Q: How does a binder grip a helical surface where greasy side chains lie among glutamates, lysines and arginines? The target is a GatB/Yqey domain protein from the Microgenomates group.

Target sequence: MIAKTLQTKIGEAMKAHDETRTSTLRLLLSAFNYEQINKQHDLTEEEELAVIRREAKKRKEAVEMYKGAGADDRATKEEAELAILQEYLPPEMGEEELAKIIDEAFTQRKSSRIC

Starting minibinder, 77 residues: SLEAAIEDLKPMLREMKEEVIDDAYRRVKKAMGIDVDGDDAGEGLSDDMLRRIVRKISKLFEDLEKELIGQLKAAAQ

Computed backbone of the complex, before any changes:
């Protein structure tokens, strides 16, 4: 579970004097704890990922808001927090693999519908 | 008539496109290990993944439509 490793990662960030990472991971741990209380059970890995995605979406929206307002220094701070959260998310699928999957779905449906 | 055949083609392609999009969503979720069940096939995918999938499929169906219309026009000769 990501939550179990998070305390260790916070400790590592503190030792490295990485203040942005330390504060970001503490906020994430608080979000996990809140969600766990709300659901009344330990979070599954899928539930942990959902929390991380929600927290990352907040930062993405803040980045767009600050860039639109010309507050680039605040946008950069939000981008740094976003990047830290994204480290705990699975990588997005690459274009080559995505194209392969889409081509298979397209070809299968085309064959079943157009013949 | 040629015009009627072309107009009948559009709703067929629209339905196929939706089916392919839903199938692609499910295949991508399976490949990424995302286990989110629901009526919405796109649930669990990021907005970026949704846009990338729809964009690629839309391009494929634009090309298919042009190909099929060309074939209909050639047959009507």
């Amino acid at each position: 579970m990501i939550a179990k490793t998070l305390q260790t990662k916070i400790g590592e960030a503190m030792k490295a004097h990485d203040e942005t990472r330390t504060s970001t991971l503490r906020l994430l741990l608080s979000a996990f704890n809140y969600e766990q209380i709300n659901k009344q059970h330990d979070l599954t890995e899928e539930e942990e990922l959902a929390v991380i995605r929600r927290e990352a979406k907040k930062r993405k929206e803040a980045v767009e808001m600050y860039k639109g307002a010309g507050a680039d220094d605040r946008a950069t701070k939000e981008e740094a927090e976003l990047a830290i959260l994204q480290e705990y998310l699975p990588p997005e699928m690459g274009e080559e693999e995505l194209a392969k999957i889409i081509d298979e779905a397209f070809t299968q449906r085309k064959s079943s519908r157009i013949c | 008539s040629l015009e009627a055949a072309i107009e009948d083609l559009k709703p067929m392609l629209r339905e196929m496109k939706e089916e392919v999009i839903d199938d692609a969503y499910r295949r991508v979720k399976k490949a990424m290990g995302i286990d989110v069940d629901g009526d919405d096939a796109g649930e669990g995918l990021s907005d970026d993944m949704l846009r990338r999938i729809v964009r690629k499929i839309s391009k494929l169906f634009e090309d298919l439509e042009k190909e099929l219309i060309g074939q209909l026009k050639a047959a009507a000769q």

A: It must cover the greasy parts without stranding charges. Every structure and outcome here is computed, not measured. Edited residues are the binder's, and their partners are the target's.

Q: Take proline in place of Glu3, which has no steady partner, and methionine in place of Phe61, which touches Phe106. Is predicted binding weaker?

A: Stronger, in fact, and this mutant becomes the reference. Pro3 touches nothing steadily, Met61 keeps Phe106, and the binder's Met16 now reaches Phe106 too. Flexible methionine may ease packing, but neither edit is tested alone.

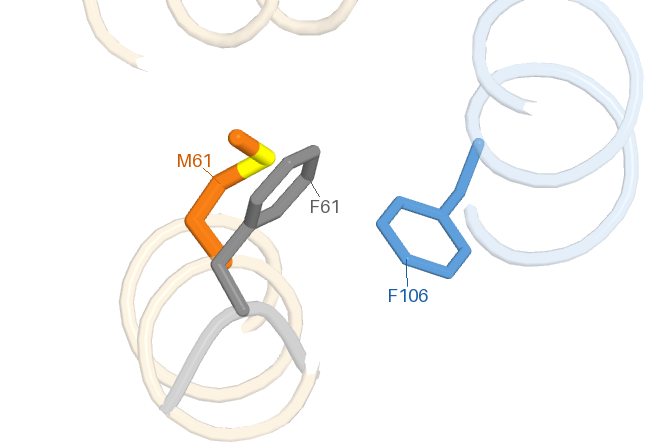
Methionine in place of Phe61 beside Phe106, with the old side chain gray, the new orange and target residues blue. The close-ups each come from a single predicted structure, whose polar contacts are dashed; the text counts only contacts that most of the models share.

Q: Val20 rests against Ala105, Phe106 and Arg109; Arg27 meets Ile101, Glu104, Ala105 and Gln108. How would lysine in place of Val20 and glutamine in place of Arg27 fare?

A: Likely far worse, with no reliable placement on the target. Burying a charge and losing the salt bridge to Glu104 could both contribute.

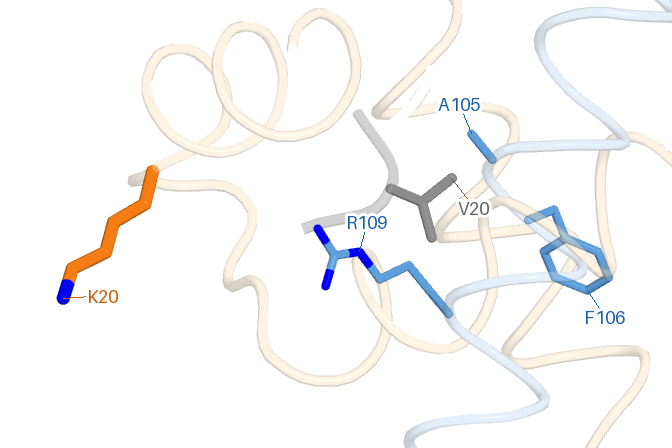
Lysine in place of Val20, overlaid on the earlier pose, with Ala105, Phe106 and Arg109.

Q: Does leucine in place of Asp23, which touches Ala105, with tyrosine in place of Leu60, which touches Phe106, make a stronger binder?

A: No, it is predicted to bind about as well, so the reference stays. Both contacts persist and Tyr60 adds Asp103, but the binder's Arg27 loses its salt bridge, perhaps offsetting that.

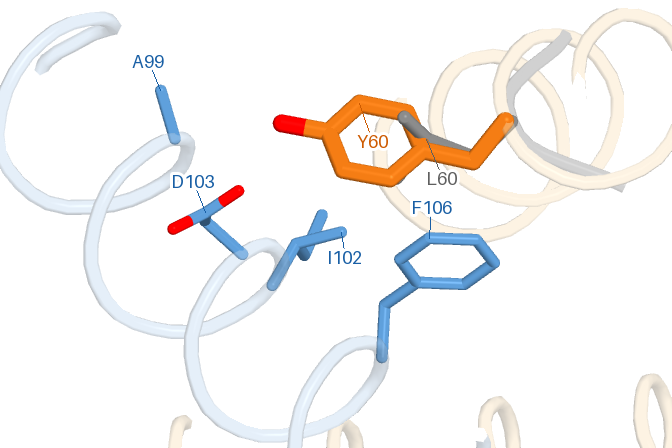
Tyrosine in place of Leu60, with Asp103 and Phe106.

Q: Val28 touches Met93 and Ile101. Arg52 hydrogen-bonds to Met93's backbone, pairs with Glu95 and touches Leu98. Isoleucine in place of each: gain, loss or neutral?

A: A predicted loss. Ile28 adds Leu98, while Ile52 keeps only Leu98. The extra hydrophobic contact may not repay the lost polar bonds.

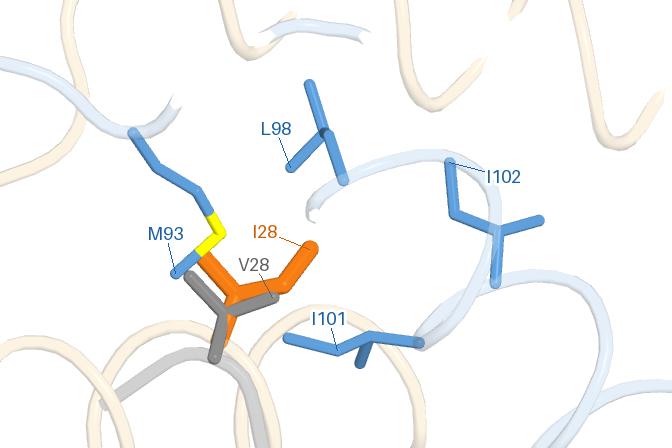
Isoleucine in place of Val28, with Met93, Leu98 and Ile101.

Q: True or false: leucine in place of Glu43, a loop residue without a steady partner, boosts affinity.

A: True, predicted affinity rises sharply, making this the reference. Leu43 lies against Glu46, and the binder's Lys29, Met32 and Ile34 gain Glu46, Pro90 and Leu49 respectively. Removing a negative charge probably lets the loop settle on this acidic patch.

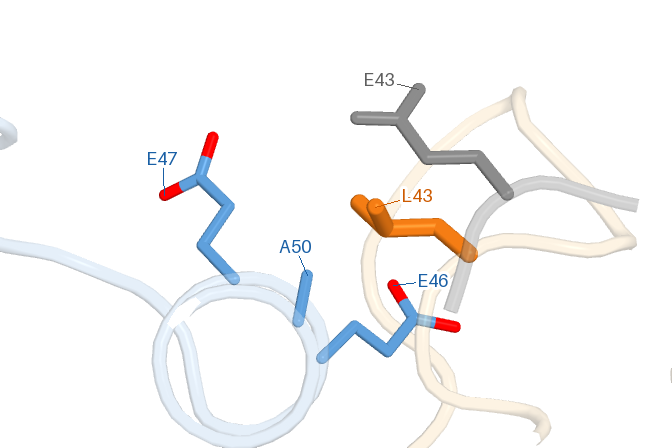
Leucine in place of Glu43, with Glu46, Glu47 and Ala50.

Q: Does lysine in place of Asp23, beside Ala105, enhance affinity over this new reference?

A: No, modelled affinity is greatly diminished. Lys23 keeps Ala105 and adds a hydrogen bond to Gln108, so contacts don't explain it. Repulsion from the target's Arg109 is one possibility.

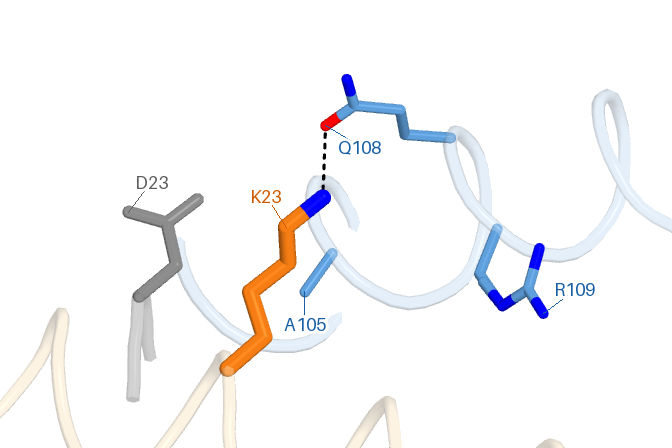
Lysine in place of Asp23, with Ala105, Gln108 and Arg109.

Q: I wonder whether lysine in place of Asp23 plus glutamine in place of Met32, which touches Pro90, weakens binding.

A: Yes, it is predicted to be much weaker. Gln32 bonds to Arg53 and Met93's backbone, and the binder's Lys29 and Ile34 lose Glu46 and Leu49. Lys23 alone is already costly, so glutamine's share is unclear.

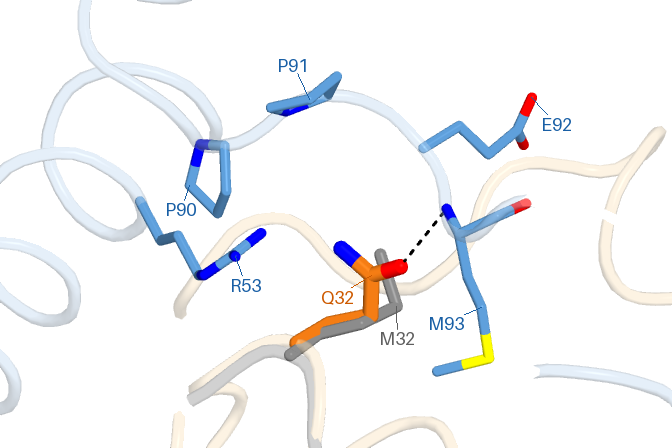
Glutamine in place of Met32, old binder overlaid on the new pose, with Arg53, Pro90 and Met93.

Q: How would the binder fare with valine in place of Ile57, which packs against Ile102?

A: Likely far worse than the reference. Val57 hardly reaches Ile102, and loop contacts with Glu45 and Leu49 disappear. One missing carbon seems enough to loosen the fit.

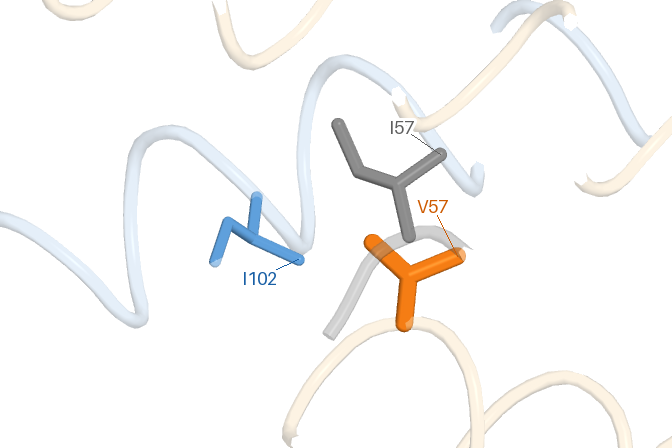
Valine in place of Ile57, with Ile102.

Q: Lys56 pairs with Glu95 and lies along Leu98 and Ile102. Is the mutant with histidine in place of Lys56 stronger?

A: No, computed binding is about equal, and the reference stands. His56 touches Ala99 and Ile102 and hydrogen-bonds to Asp103, apparently compensating for the salt bridge.

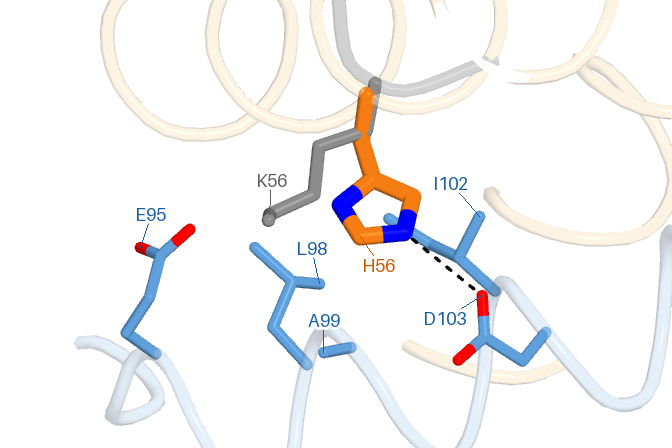
Histidine in place of Lys56, with Glu95, Ala99, Ile102 and Asp103.

Q: Label glutamine in place of Met32, on Pro90, with proline in place of Asp35, whose backbone bonds to Glu45 despite their like charges.

A: A loss, as modelled. Gln32 bonds to Pro91's backbone, and Pro35 merely rests on Glu45. Proline has no backbone hydrogen to donate, which may matter, as may losing methionine's packing.

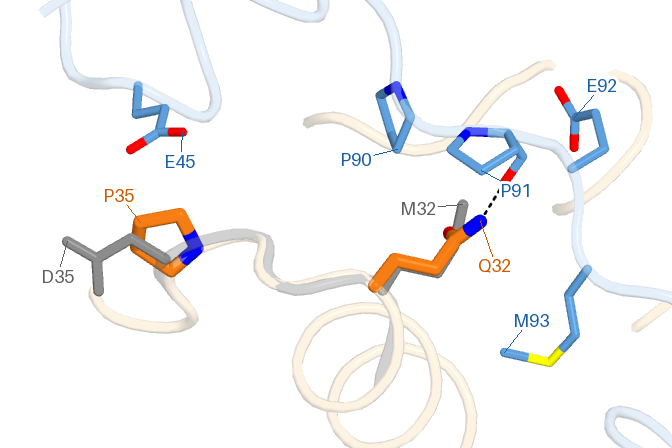
Glutamine in place of Met32 and proline in place of Asp35, with Glu45, Pro90 and Pro91.

Q: True or false: tryptophan in place of Asp23, next to Ala105, boosts affinity.

A: False; expected affinity stays level, so the reference is unchanged. Trp23 still touches Ala105, while the binder's Arg27 loses Ala105 and Gln108. This position seems to accept bulk without rewarding it.

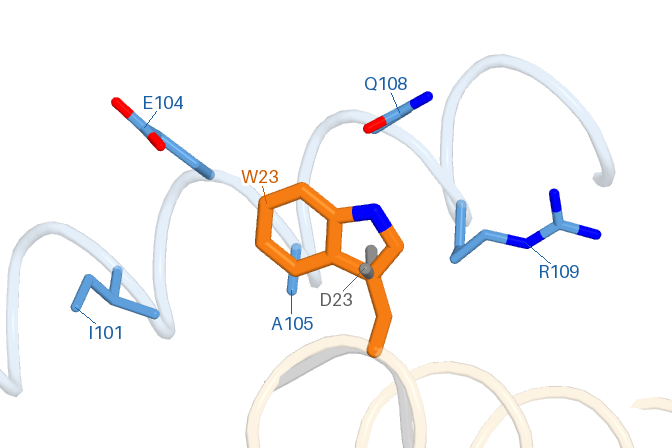
Tryptophan in place of Asp23, with Ala105, Gln108 and Arg109.

Q: Ile34 touches Glu45 and Leu49; Ser46 touches Arg53 and hydrogen-bonds to Glu92. Do methionine in place of Ile34 and tryptophan in place of Ser46 enhance affinity?

A: No, predicted affinity falls steeply. Met34 only grazes Gln86 and Leu89, and Trp46 moves to Pro91. The loop appears dislodged, though either edit could be responsible.

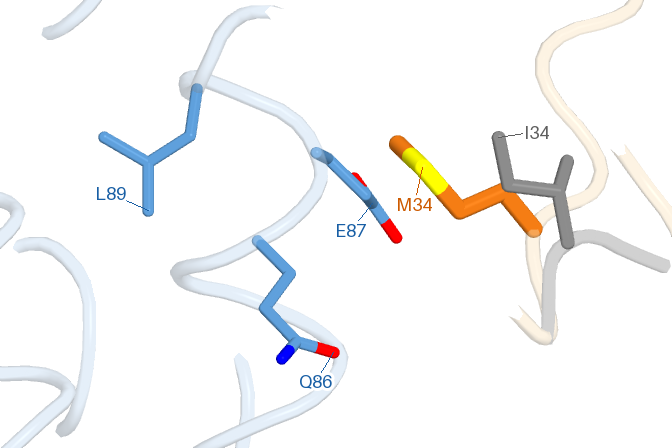
Methionine in place of Ile34, old binder overlaid on the new pose, with Gln86 and Leu89.

Q: Leu43 touches Glu46, and Met49 spans Glu92, Met93 and Leu98. Might alanine in place of Leu43 with isoleucine in place of Met49 weaken binding?

A: Yes, greatly, in the prediction. Ala43 has no steady partner, and Ile49 just brushes Glu92 and Met93. Both probably lack the reach needed.

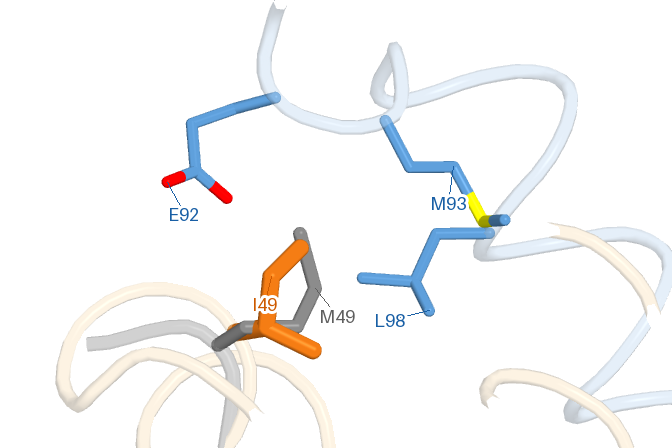
Isoleucine in place of Met49, with Glu92, Met93 and Leu98.

Q: Starting from those same Met49 contacts, how would leucine in place of Met49 fare, with isoleucine in place of Lys56, Glu95's partner?

A: Likely far worse. Leu49 retains only Leu98, and Ile56 keeps Leu98 and Ile102 without the salt bridge. Histidine manages without that bridge, so losing methionine's reach, or all polarity at 56, may be the cause.

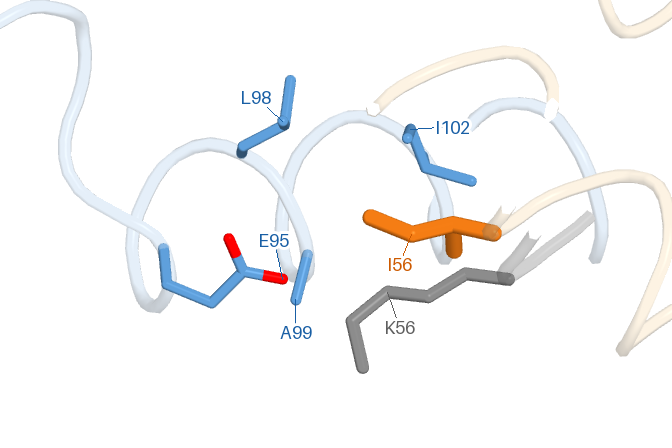
Isoleucine in place of Lys56, with Glu95, Leu98 and Ile102.

Q: Is binding stronger with asparagine in place of Ser46, which meets Arg53 and Glu92, and glutamine in place of Glu67, which skims Lys110?

A: No, it is computed to be much weaker. Gln67 still skims Lys110, but Asn46 loses Glu92 and scarcely meets Arg53. That suggests serine's small hydroxyl fits here, though the edits aren't separated.

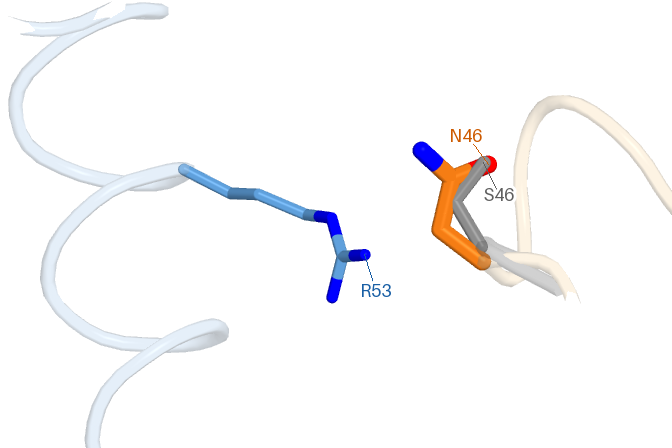
Asparagine in place of Ser46, old binder overlaid on the new pose, with Arg53.

Q: Gain, loss or neutral: aspartate in place of Val20, against Ala105, Phe106 and Arg109, plus arginine in place of Gly38, whose backbone bonds to Glu46?

A: A large predicted loss, with no trustworthy docked arrangement. Aspartate may be costly to bury, and the loop may need glycine's flexibility.

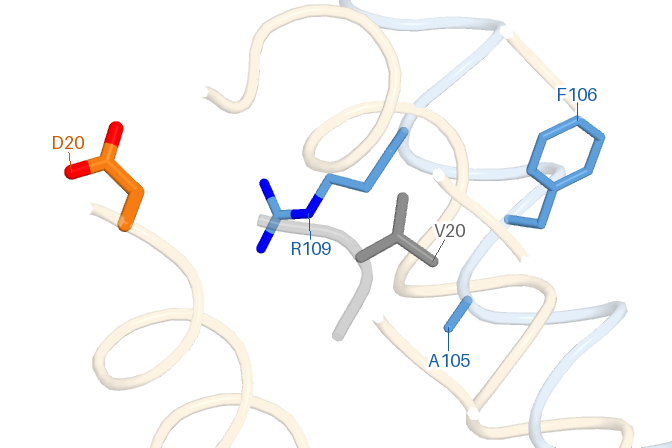
Aspartate in place of Val20, overlaid on the earlier pose, with Ala105, Phe106 and Arg109.

Q: Lys29 pairs with Glu46, and Ile53 covers Leu98 and Ile102. True or false: asparagine in place of Lys29 with valine in place of Ile53 boosts affinity.

A: False; modelled affinity drops sharply. Asn29 finds no lasting partner, and Val53 keeps only Ile102. Either the missing salt bridge or the thinner packing could account for it.

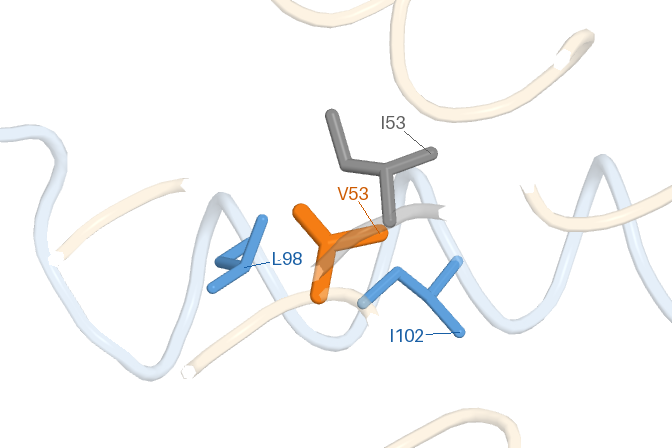
Valine in place of Ile53, with Leu98 and Ile102.

Q: Does glutamine in place of Leu60, on Phe106, enhance affinity?

A: No, predicted affinity is comparable, and the reference holds. Gln60 keeps Phe106 and hydrogen-bonds to Asp103. This spot probably borders both greasy and polar surface.

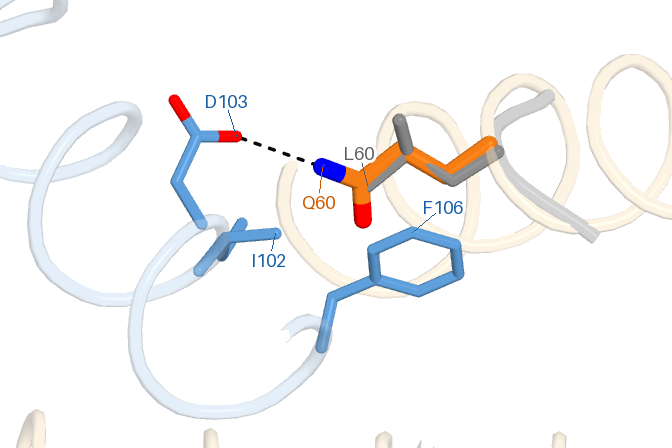
Glutamine in place of Leu60, with Asp103 and Phe106.

Q: I wonder whether alanine in place of Val20, on Ala105, Phe106 and Arg109, with asparagine in place of Asp35, bonded to Glu45, weakens binding.

A: Yes, it is expected to be far weaker. Ala20 keeps only Arg109, and Asn35 loses Glu45. A gap beside Phe106 and a looser loop are both plausible causes.

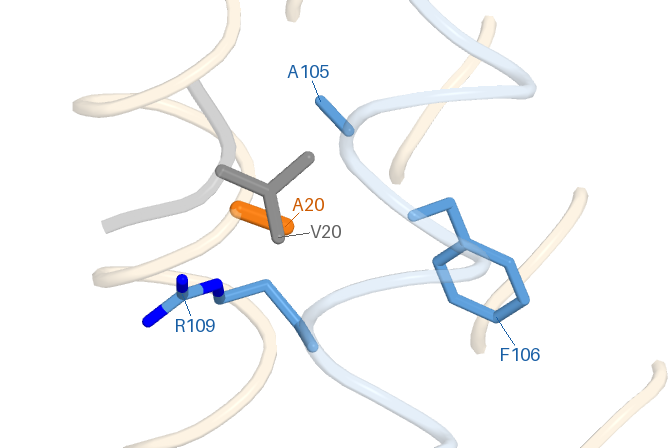
Alanine in place of Val20, with Ala105, Phe106 and Arg109.

Q: Which design is best overall?

A: The one with proline in place of Glu3, leucine in place of Glu43 and methionine in place of Phe61. It is predicted to bind far better than the start, with a confidently modelled interface.

Final sequence: SLPAAIEDLKPMLREMKEEVIDDAYRRVKKAMGIDVDGDDAGLGLSDDMLRRIVRKISKLMEDLEKELIGQLKAAAQ

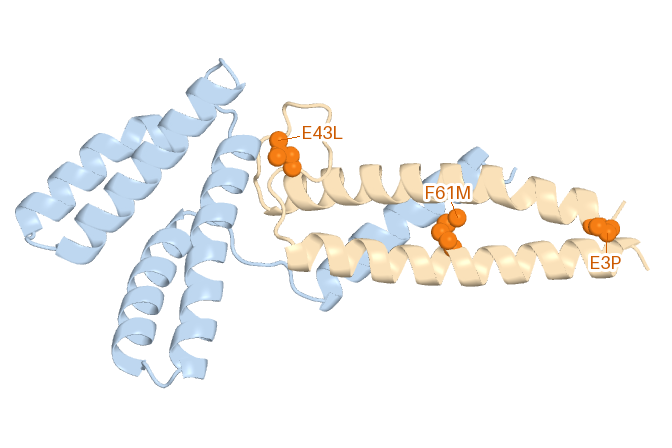
The whole final complex, target pale blue and binder pale orange, with side chains that differ from the start as orange spheres.

Q: What does this target want from a binder?

A: The predictions favor close hydrophobic packing: the binder's Val20, Met49, Ile53 and Ile57 against the target's Met93, Leu98, Ile102 and Phe106. They also favor uncharged Leu43 at the acidic patch, with the binder's Lys29, Met32 and Ile34 engaged nearby, and Ser46 and Arg52 making polar bonds. Binder positions 23, 56 and 60 tolerate some variety.

They disfavor lysine at 23, glutamate at 43 and valine at 57. Charging or shrinking Val20, replacing Met49 and enlarging Ser46 also look risky, though that evidence comes only from paired edits.